Nanobody variants against an archaeal DUF6782 domain-containing protein

Target sequence: MNSKERLKLSWKITNHINKKFCKNRLIIDKILFFNSIRKSKGCGVVHGFYDSNSKMIGIKNDISLIEQIETLCHELTHAYQHQIEKNNKLVHNKVGNKIFSKFMKSTEDILKISLSR

Starting nanobody, numbered sequentially along the chain: QVQLQESGGGLVQAGGSLRLSCAASGTDFSFFRMGWYRQAPGKEREFVATITYFGATKYADSVKGRFTISRDNAKNTVYLQMNSLKPEDTAVYYCAVRPWWSGGGVNSMDYWGQGTQVTVSS

Modelled complex:
Amino acid sequence: MNSKERLKLSWKITNHINKKFCKNRLIIDKILFFNSIRKSKGCGVVHGFYDSNSKMIGIKNDISLIEQIETLCHELTHAYQHQIEKNNKLVHNKVGNKIFSKFMKSTEDILKISLSR
Amino acid sequence: QVQLQESGGGLVQAGGSLRLSCAASGTDFSFFRMGWYRQAPGKEREFVATITYFGATKYADSVKGRFTISRDNAKNTVYLQMNSLKPEDTAVYYCAVRPWWSGGGVNSMDYWGQGTQVTVSS
């Protein structure tokens, strides 16, 4: 899958999640793939980020497509916490796990269609 | 609260095969990264293999080409197919899961099983 197809898939997933779970109220200004990521203190390897100011999602380029899509679901969960739940703390908790689970399960159906060829 | 139950360990001759299973139960953990670790007597626990919910895998160099990790998301079960076993593979094998938010580190598993003994005779 080339970078153009990857970006199209990423937006397909984002728009589907927005429609299904966010009433189209989620704003994502950009999805970018990059070769290096600034590491946070106390973290291991960082695969992506959601920036609440710019509403941008960044995903690490040199990981597998599967991991990039899982990372997208992770960062969309943070976007949901910020924009829909109105929570400025992007935390990993029981509520976040439920949201992430919904996004992952809905994305699984899209992946089966898109990757079955 | 997560419970992990390993099975499939035992005694096997060098060159043989074993298949380990680990069923996970508890709320909201089917999307966690799952993995296998092992600990030989007198040694530190070491990473063997990990798999993500959508199937991305990583392996320790010592097992690449011989071991295959897989998962059945409907059963919340992870498997480790171990082929071409060597006496050096003798260890207690632990199933483990980690939160989806934890970065990429292989050493930050949150929940561990009781372990299953694998013994490879020469």

Nothing was measured: all structures and effects on binding are model predictions.

Variant 1. R33->K/F54->E/G55->F sharply reduced predicted binding relative to the starting design, the first incumbent. In the incumbent, CDR2 residue F54 lay against target I69, E70, M104, T107, E108 and L111, while R33 (CDR1) grazed target E67 and G55 grazed target I66 and E70. The variant could not be placed reliably. Putting a carboxylate among hydrophobic and acidic side chains was a plausible cause, though the three edits were not separated.

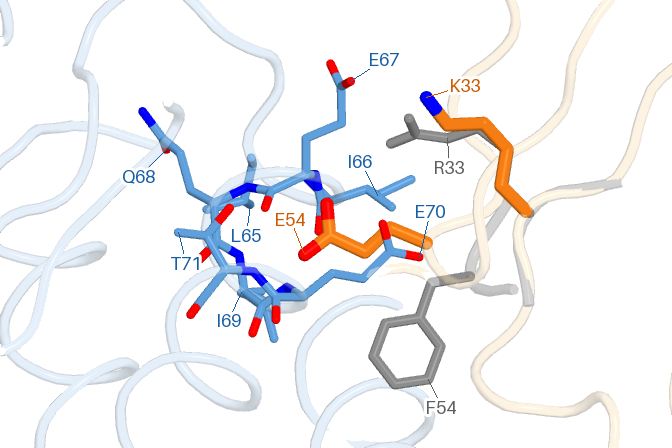
F54->E and R33->K laid onto the incumbent's pose near target I66, E67, I69 and E70, with old side chains gray, new ones orange and target residues blue. Dashes in these pictures mark polar contacts in a single prediction; the discussion ignores those that don't recur across predictions.

Variant 2. G103->L, in CDR3, was predicted to be neutral. The glycine had no consistent partner, and leucine only brushed target G44 and V45, probably burying too little surface to matter. Elsewhere, binder S30 gained a hydrogen bond to target S101 and contact with target K105. The incumbent stayed.

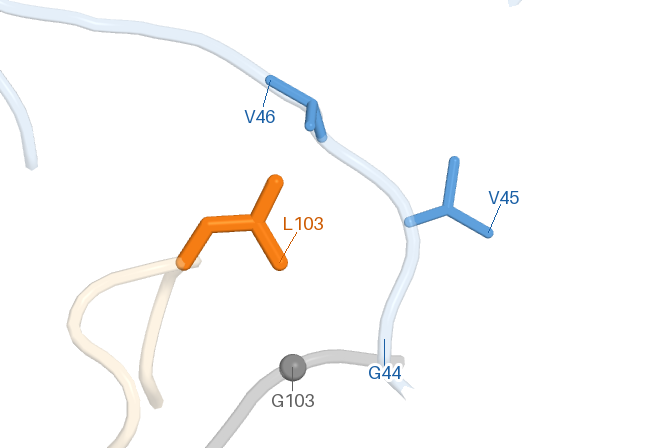
G103->L near target G44, V45 and V46, with the old binder laid onto the new pose.

Variant 3. The CDR1 edits F31->Y/F32->D/R33->D were predicted to be strongly deleterious. Binder F31 had rested on target F100, F32 had made no stable contact, and R33 had just reached target E67. No dependable complex emerged. Two new carboxylates and the loss of a positive charge near E67 may have introduced repulsion, or the loop may have changed shape.

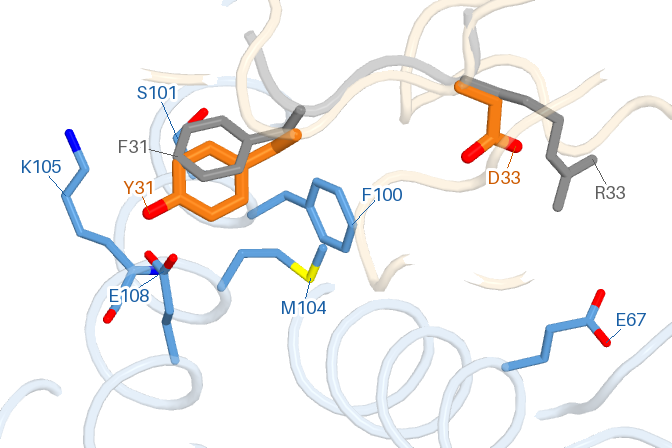
F31->Y and R33->D laid onto the incumbent's pose near target E67, F100 and M104.

Variant 4. With F31->L/Y53->E/G103->R, the modelled interaction got much weaker, and its geometry became uncertain. Besides replacing the F31 ring next to target F100, the variant removed CDR2 residue Y53, which had covered target M104 and E108 and hydrogen-bonded to E108. Glutamate there would face a like charge. That suggested a cause without clearing the other two edits.

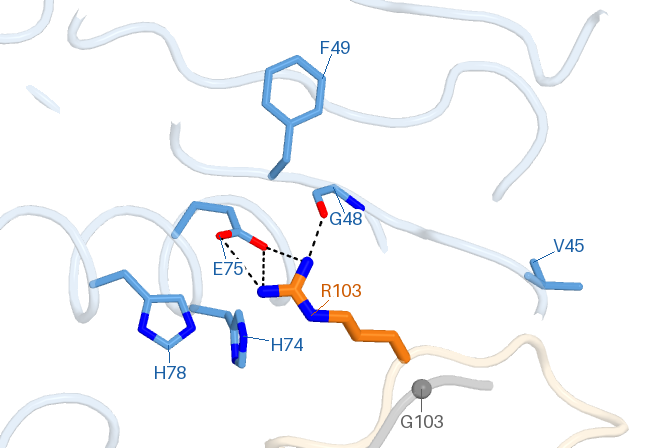
G103->R with target V45, H74, E75 and H78.

Variant 5. F29->Y/W101->A improved predicted binding and became the incumbent. In CDR1, F29 had lacked a regular partner, whereas Y29 lay against target N97 and K98. In CDR3, alanine gave up the tryptophan's contacts with target H92 and N97 and only skimmed target H74 and F100. The pose shifted: binder D28 formed a salt bridge with target K98, and S30 a backbone hydrogen bond with target S101. Binder F31 left target F100, A56 lost its packing with target I66, and Y53 lost its backbone hydrogen bond to target E70. Removing the bulky indole may have let CDR1 settle onto the helix, but neither edit was tried alone.

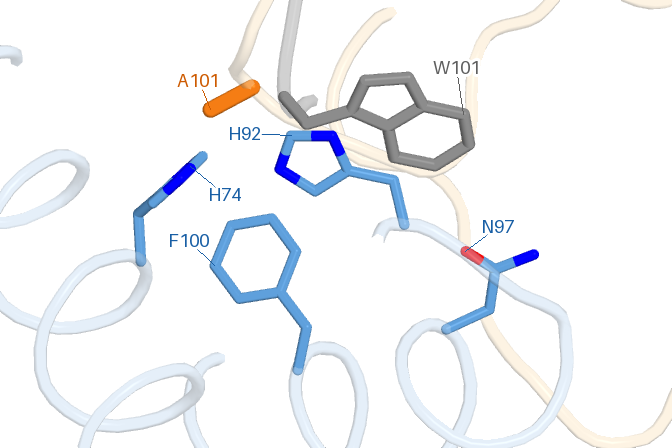
W101->A with target H74, H92, N97 and F100.

Variant 6. Y29->F/F31->L/F54->Y was predicted to diminish binding greatly. F29 kept the tyrosine's contacts with target N97 and K98, while L31 lost a marginal one with target M104. Y54 exchanged target I69 and T107 for I66 and formed hydrogen bonds with target E70 and the M104 backbone. Binder Y53 lost target K105. Burying a hydroxyl at position 54 may have been costly, but these contacts did not fully explain so large a drop.

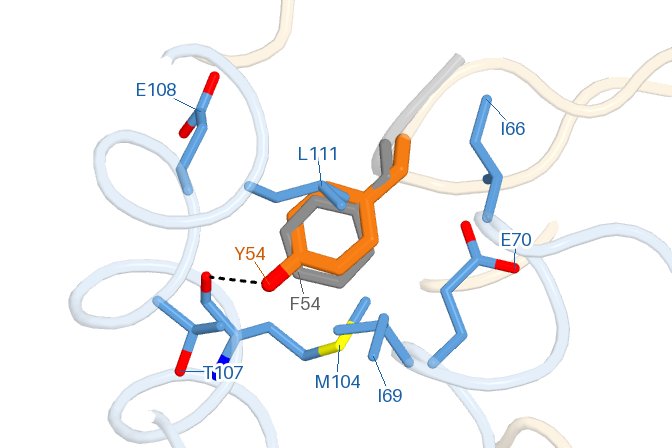
F54->Y among target I66, I69, E70, M104, T107 and L111.

Variant 7. Predicted binding fell steeply with S30->T/F31->L/Y53->E, and no trustworthy pose remained. Binder S30 had made a backbone hydrogen bond to target S101, F31 had grazed target M104, and Y53 had lain across target M104, K105 and E108. As in variant 4, an acid facing E108 was a likely liability, although both variants also carried F31->L.

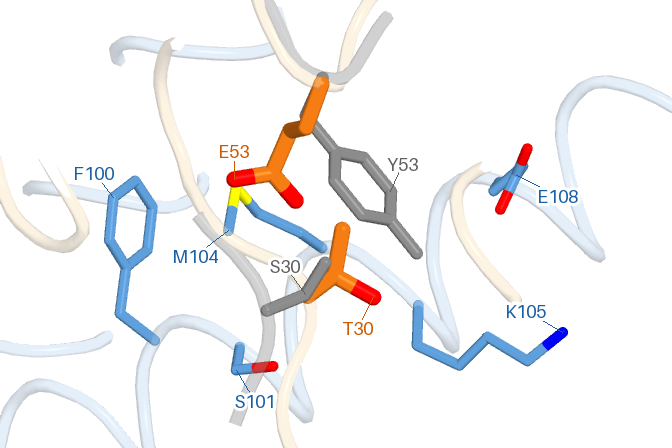
Y53->E and S30->T laid onto the incumbent's pose near target S101, M104, K105 and E108.

Variant 8. Y53->F left predicted binding unchanged and was not adopted. Phenylalanine kept the contacts with target M104, K105 and E108 but could not hydrogen-bond to E108, suggesting that the ring mattered more than the hydroxyl. In CDR3, W100 switched its hydrogen bond from target N97 to H74 and gained contact with target V91.

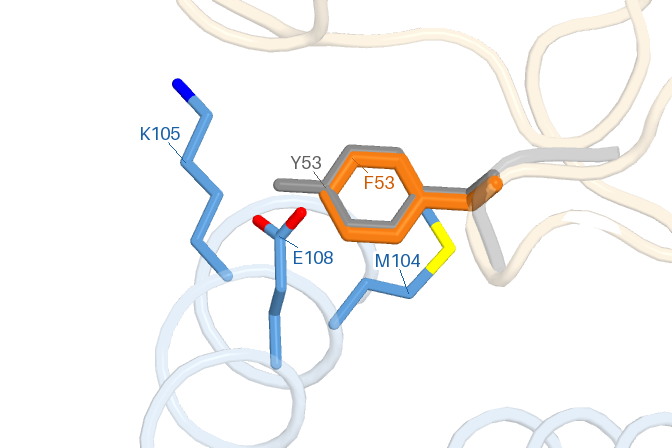
F54's neighbor Y53->F with target M104, K105 and E108.

Variant 9. F54->Q on its own was predicted to be highly deleterious. The phenylalanine had occupied a site between two target helices, lined by I69, M104 and L111; with glutamine, the model found no convincing arrangement. This single edit indicated that even an uncharged polar group suited the site poorly, presumably because an amide is costly to strip of water.

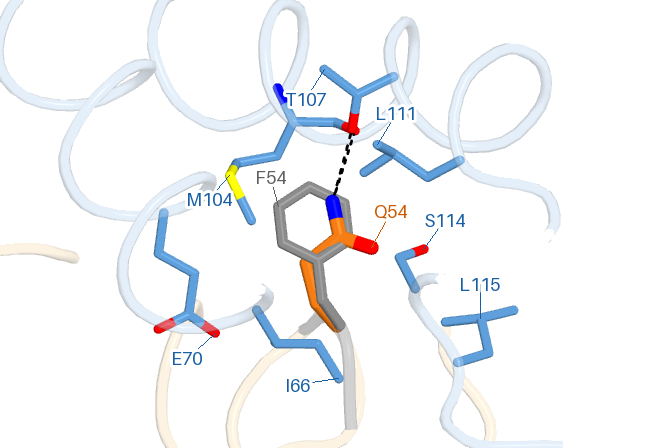
F54->Q with target I66, E70, M104, T107 and L111.

Variant 10. F54->Q/P99->G also made the modelled interaction far weaker. CDR3 residue P99 had touched target N97, and glycine would loosen that loop. The pose was again unresolved, but F54->Q had been enough for that, so little could be inferred about position 99.

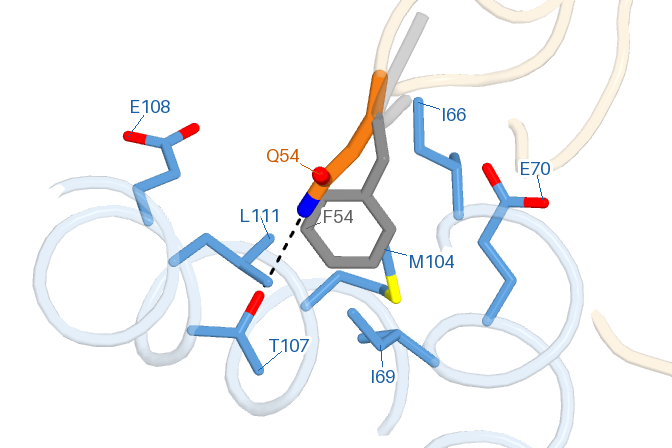
F54->Q with target I69, E70, M104, E108 and L111.

Variant 11. F32->Q/F54->I reduced predicted binding. In the incumbent's pose, binder F32 contacted target E70, F100 and M104; glutamine retained only F100. I54 touched target I66, E70 and M104 and made a backbone hydrogen bond to E70, but missed target I69, T107, E108 and L111. Binder Y53 regained its backbone bond to E70, and A56 its packing with I66. Both edits gave up hydrophobic contact, so either could have caused the decline.

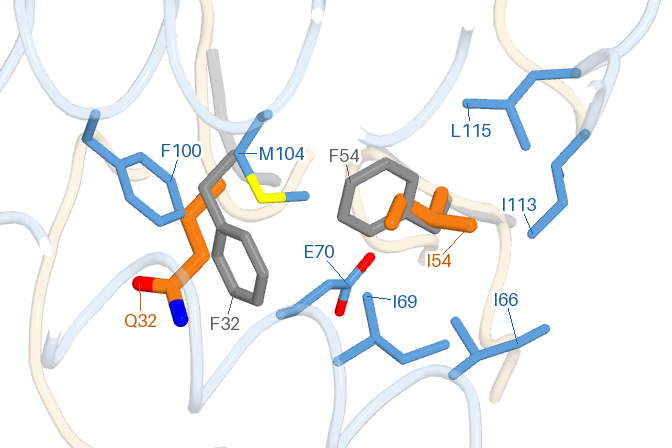
F54->I and F32->Q with target I66, I69, E70, F100 and M104.

Variant 12. T52->W, in CDR2, was predicted to diminish binding severely. Threonine had sat against target E70 and hydrogen-bonded to it, and the tryptophan variant could not be positioned with any certainty. The indole probably both removed that bond and crowded a spot suited to a small side chain.

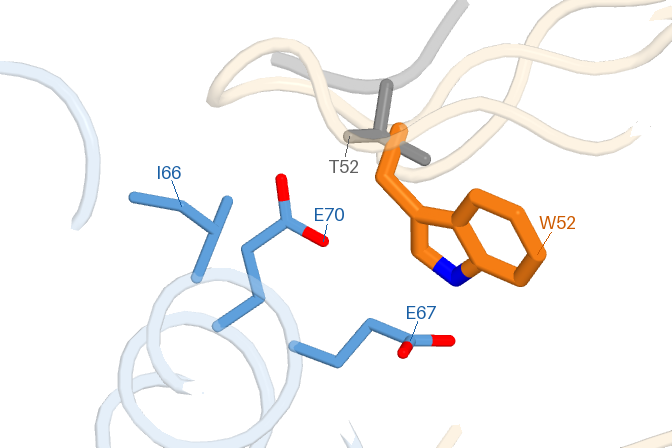
T52->W with target I66, E67 and E70.

Variant 13. The CDR3 pair P99->A/A101->R was predicted to be neutral, leaving the incumbent in place. A99 preserved the contact with target N97. R101 lay against target H74, which alanine had only skimmed, and made a backbone hydrogen bond to target H92. Binder W100 traded its hydrogen bond with target N97 for one with H74. The added contacts may have been offset by the cost of ordering a long, charged side chain.

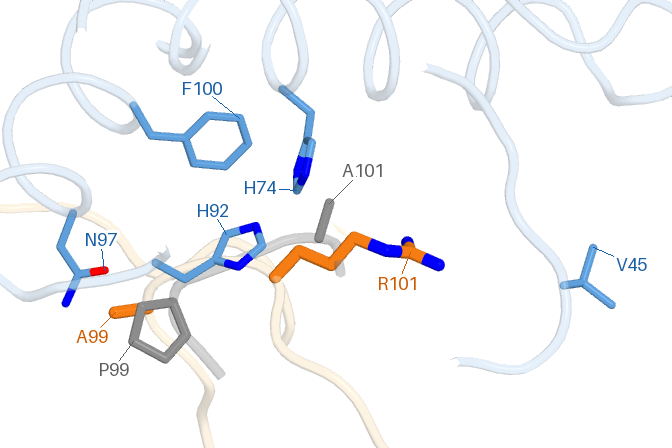
A101->R and P99->A with target H74, H92, N97 and F100.

Variant 14. Y53->P/A56->K/P99->F greatly reduced predicted binding and gave no credible pose. Proline removed the ring lying over target M104, K105 and E108 and would constrain the CDR2 backbone. Lysine added length and charge where A56 had brushed target I66 and E70, and phenylalanine added bulk beside target N97. Any of these could have been responsible.

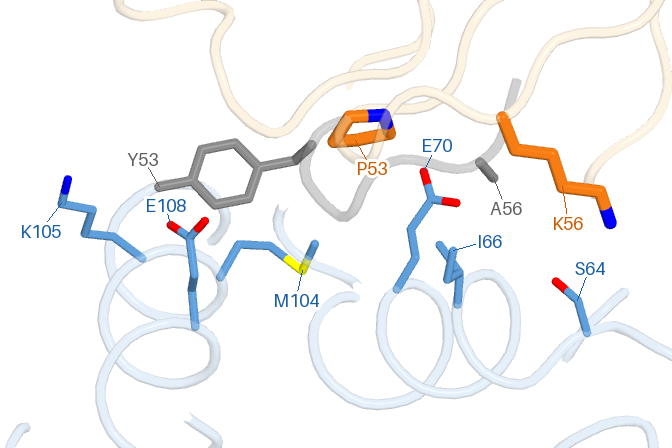
Y53->P and A56->K with target I66, E70, M104, K105 and E108.

Variant 15. F54->L was predicted to boost binding and became the incumbent. Leucine kept the contacts with target I69, E70, M104, E108 and L111, dropped T107, and made a backbone hydrogen bond to E70. Y54 and I54 had also formed that bond, so it was unlikely to be the whole explanation. Leucine may simply have fitted better, staying nonpolar and reaching both I69 and L111, which the beta-branched isoleucine had missed.

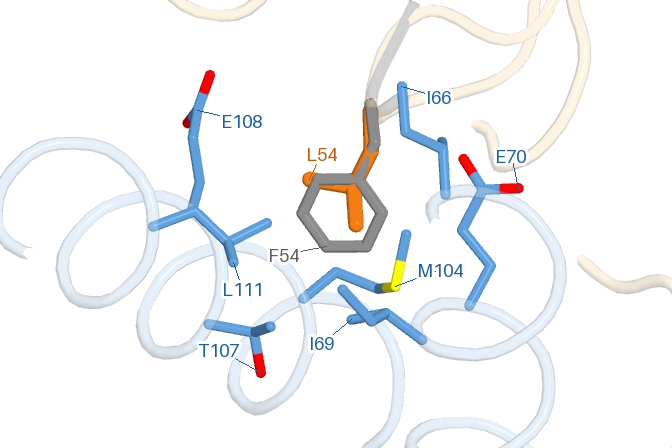
F54->L among target I69, E70, M104, T107, E108 and L111.

Variant 16. With S30->A/A101->P/G103->Y, the modelled interaction got stronger, and all three edits were carried forward. A30 kept the backbone hydrogen bond to target S101, which needed no serine hydroxyl. P101 rested on target H74 and F100, where alanine had only grazed H74. Y103 lightly touched target C43 and V45, little more than glycine had done. Proline's added packing and stiffening of CDR3 offered the likeliest explanation, but it was not isolated.

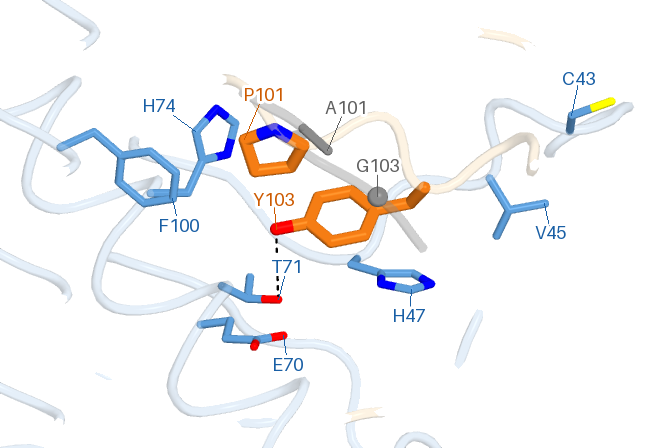
G103->Y and A101->P with target C43, V45, H74 and F100.

Variant 17. P99->D/G104->P, both in CDR3, was predicted to be deleterious. D99 kept the contact with target N97 and added a hydrogen bond to it, as did binder Y29. P104 reached target G44, whereas glycine had no lasting partner, and binder A56 lost target E67. The new bonds may not have repaid the partial burial of a charge or a strained loop.

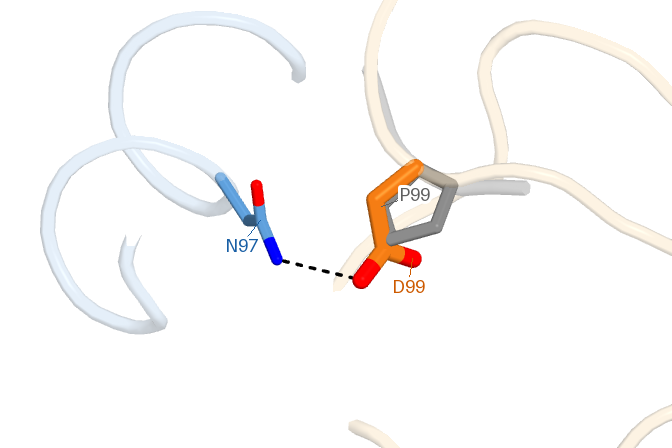
P99->D beside target N97.

Variant 18. P99->D/V106->P also reduced predicted binding. D99 again touched and hydrogen-bonded to target N97, while CDR3 position 106 made no persistent contact as either valine or proline. The shared aspartate was the natural suspect, though each of these two variants also introduced a proline that could have distorted the loop.

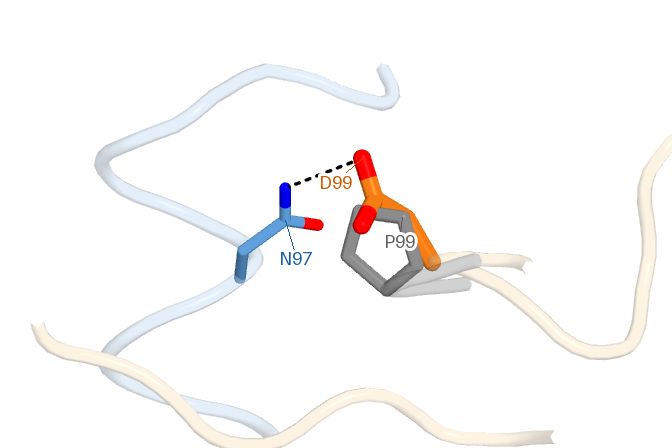
P99->D with target N97.

The best design overall was variant 16, carrying F29->Y/S30->A/F54->L/W101->P/G103->Y relative to the start. Its predicted binding was greatly improved over the starting design, and its modelled interface was of moderate confidence.

Final sequence: QVQLQESGGGLVQAGGSLRLSCAASGTDYAFFRMGWYRQAPGKEREFVATITYLGATKYADSVKGRFTISRDNAKNTVYLQMNSLKPEDTAVYYCAVRPWPSYGGVNSMDYWGQGTQVTVSS

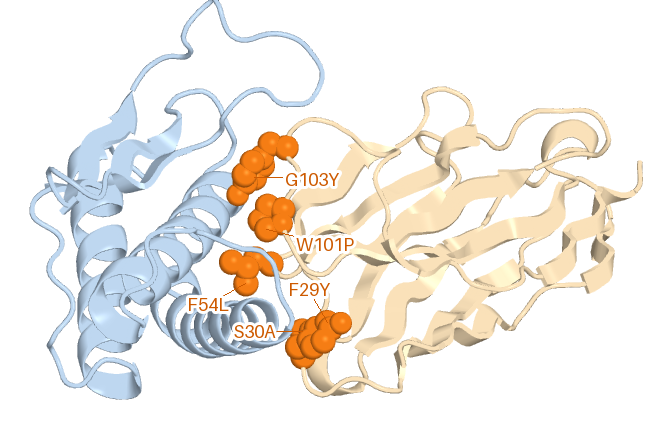
The final complex, with the target pale blue, the binder pale orange and side chains that differ from the start as orange spheres.

The predictions favored a binder that covered the target's mostly helical face with all three CDRs. In CDR2, position 54 called for a nonpolar side chain reaching target I69 and L111, with leucine preferred over phenylalanine. Position 53 accepted either tyrosine or phenylalanine over target M104, K105 and E108, and the small T52 supplied a hydrogen bond to target E70. Binder A56 lay against target I66 and E67, and framework N73 hydrogen-bonded to target E108.

In CDR1, the favored arrangement paired the acidic D28 with target K98, laid aromatic Y29 along target K94, N97 and K98, bonded the backbone at position 30 to target S101, and set F32 against target E70 and F100. In CDR3, the never-edited W100 spanned target H74, T77, H92, G96, N97 and F100, flanked by compact prolines at 99 and 101. Position 103 stayed peripheral.

The clearest things to avoid, according to the predictions, were a polar side chain such as glutamine at 54 and a bulky one such as tryptophan at 52. Acids at 32, 33, 53, 54 or 99 and proline at 53 were also disfavored, though only in combination with other edits. Extra hydrogen bonds did not reliably improve predicted binding; well-fitted nonpolar packing appeared to be the better guide.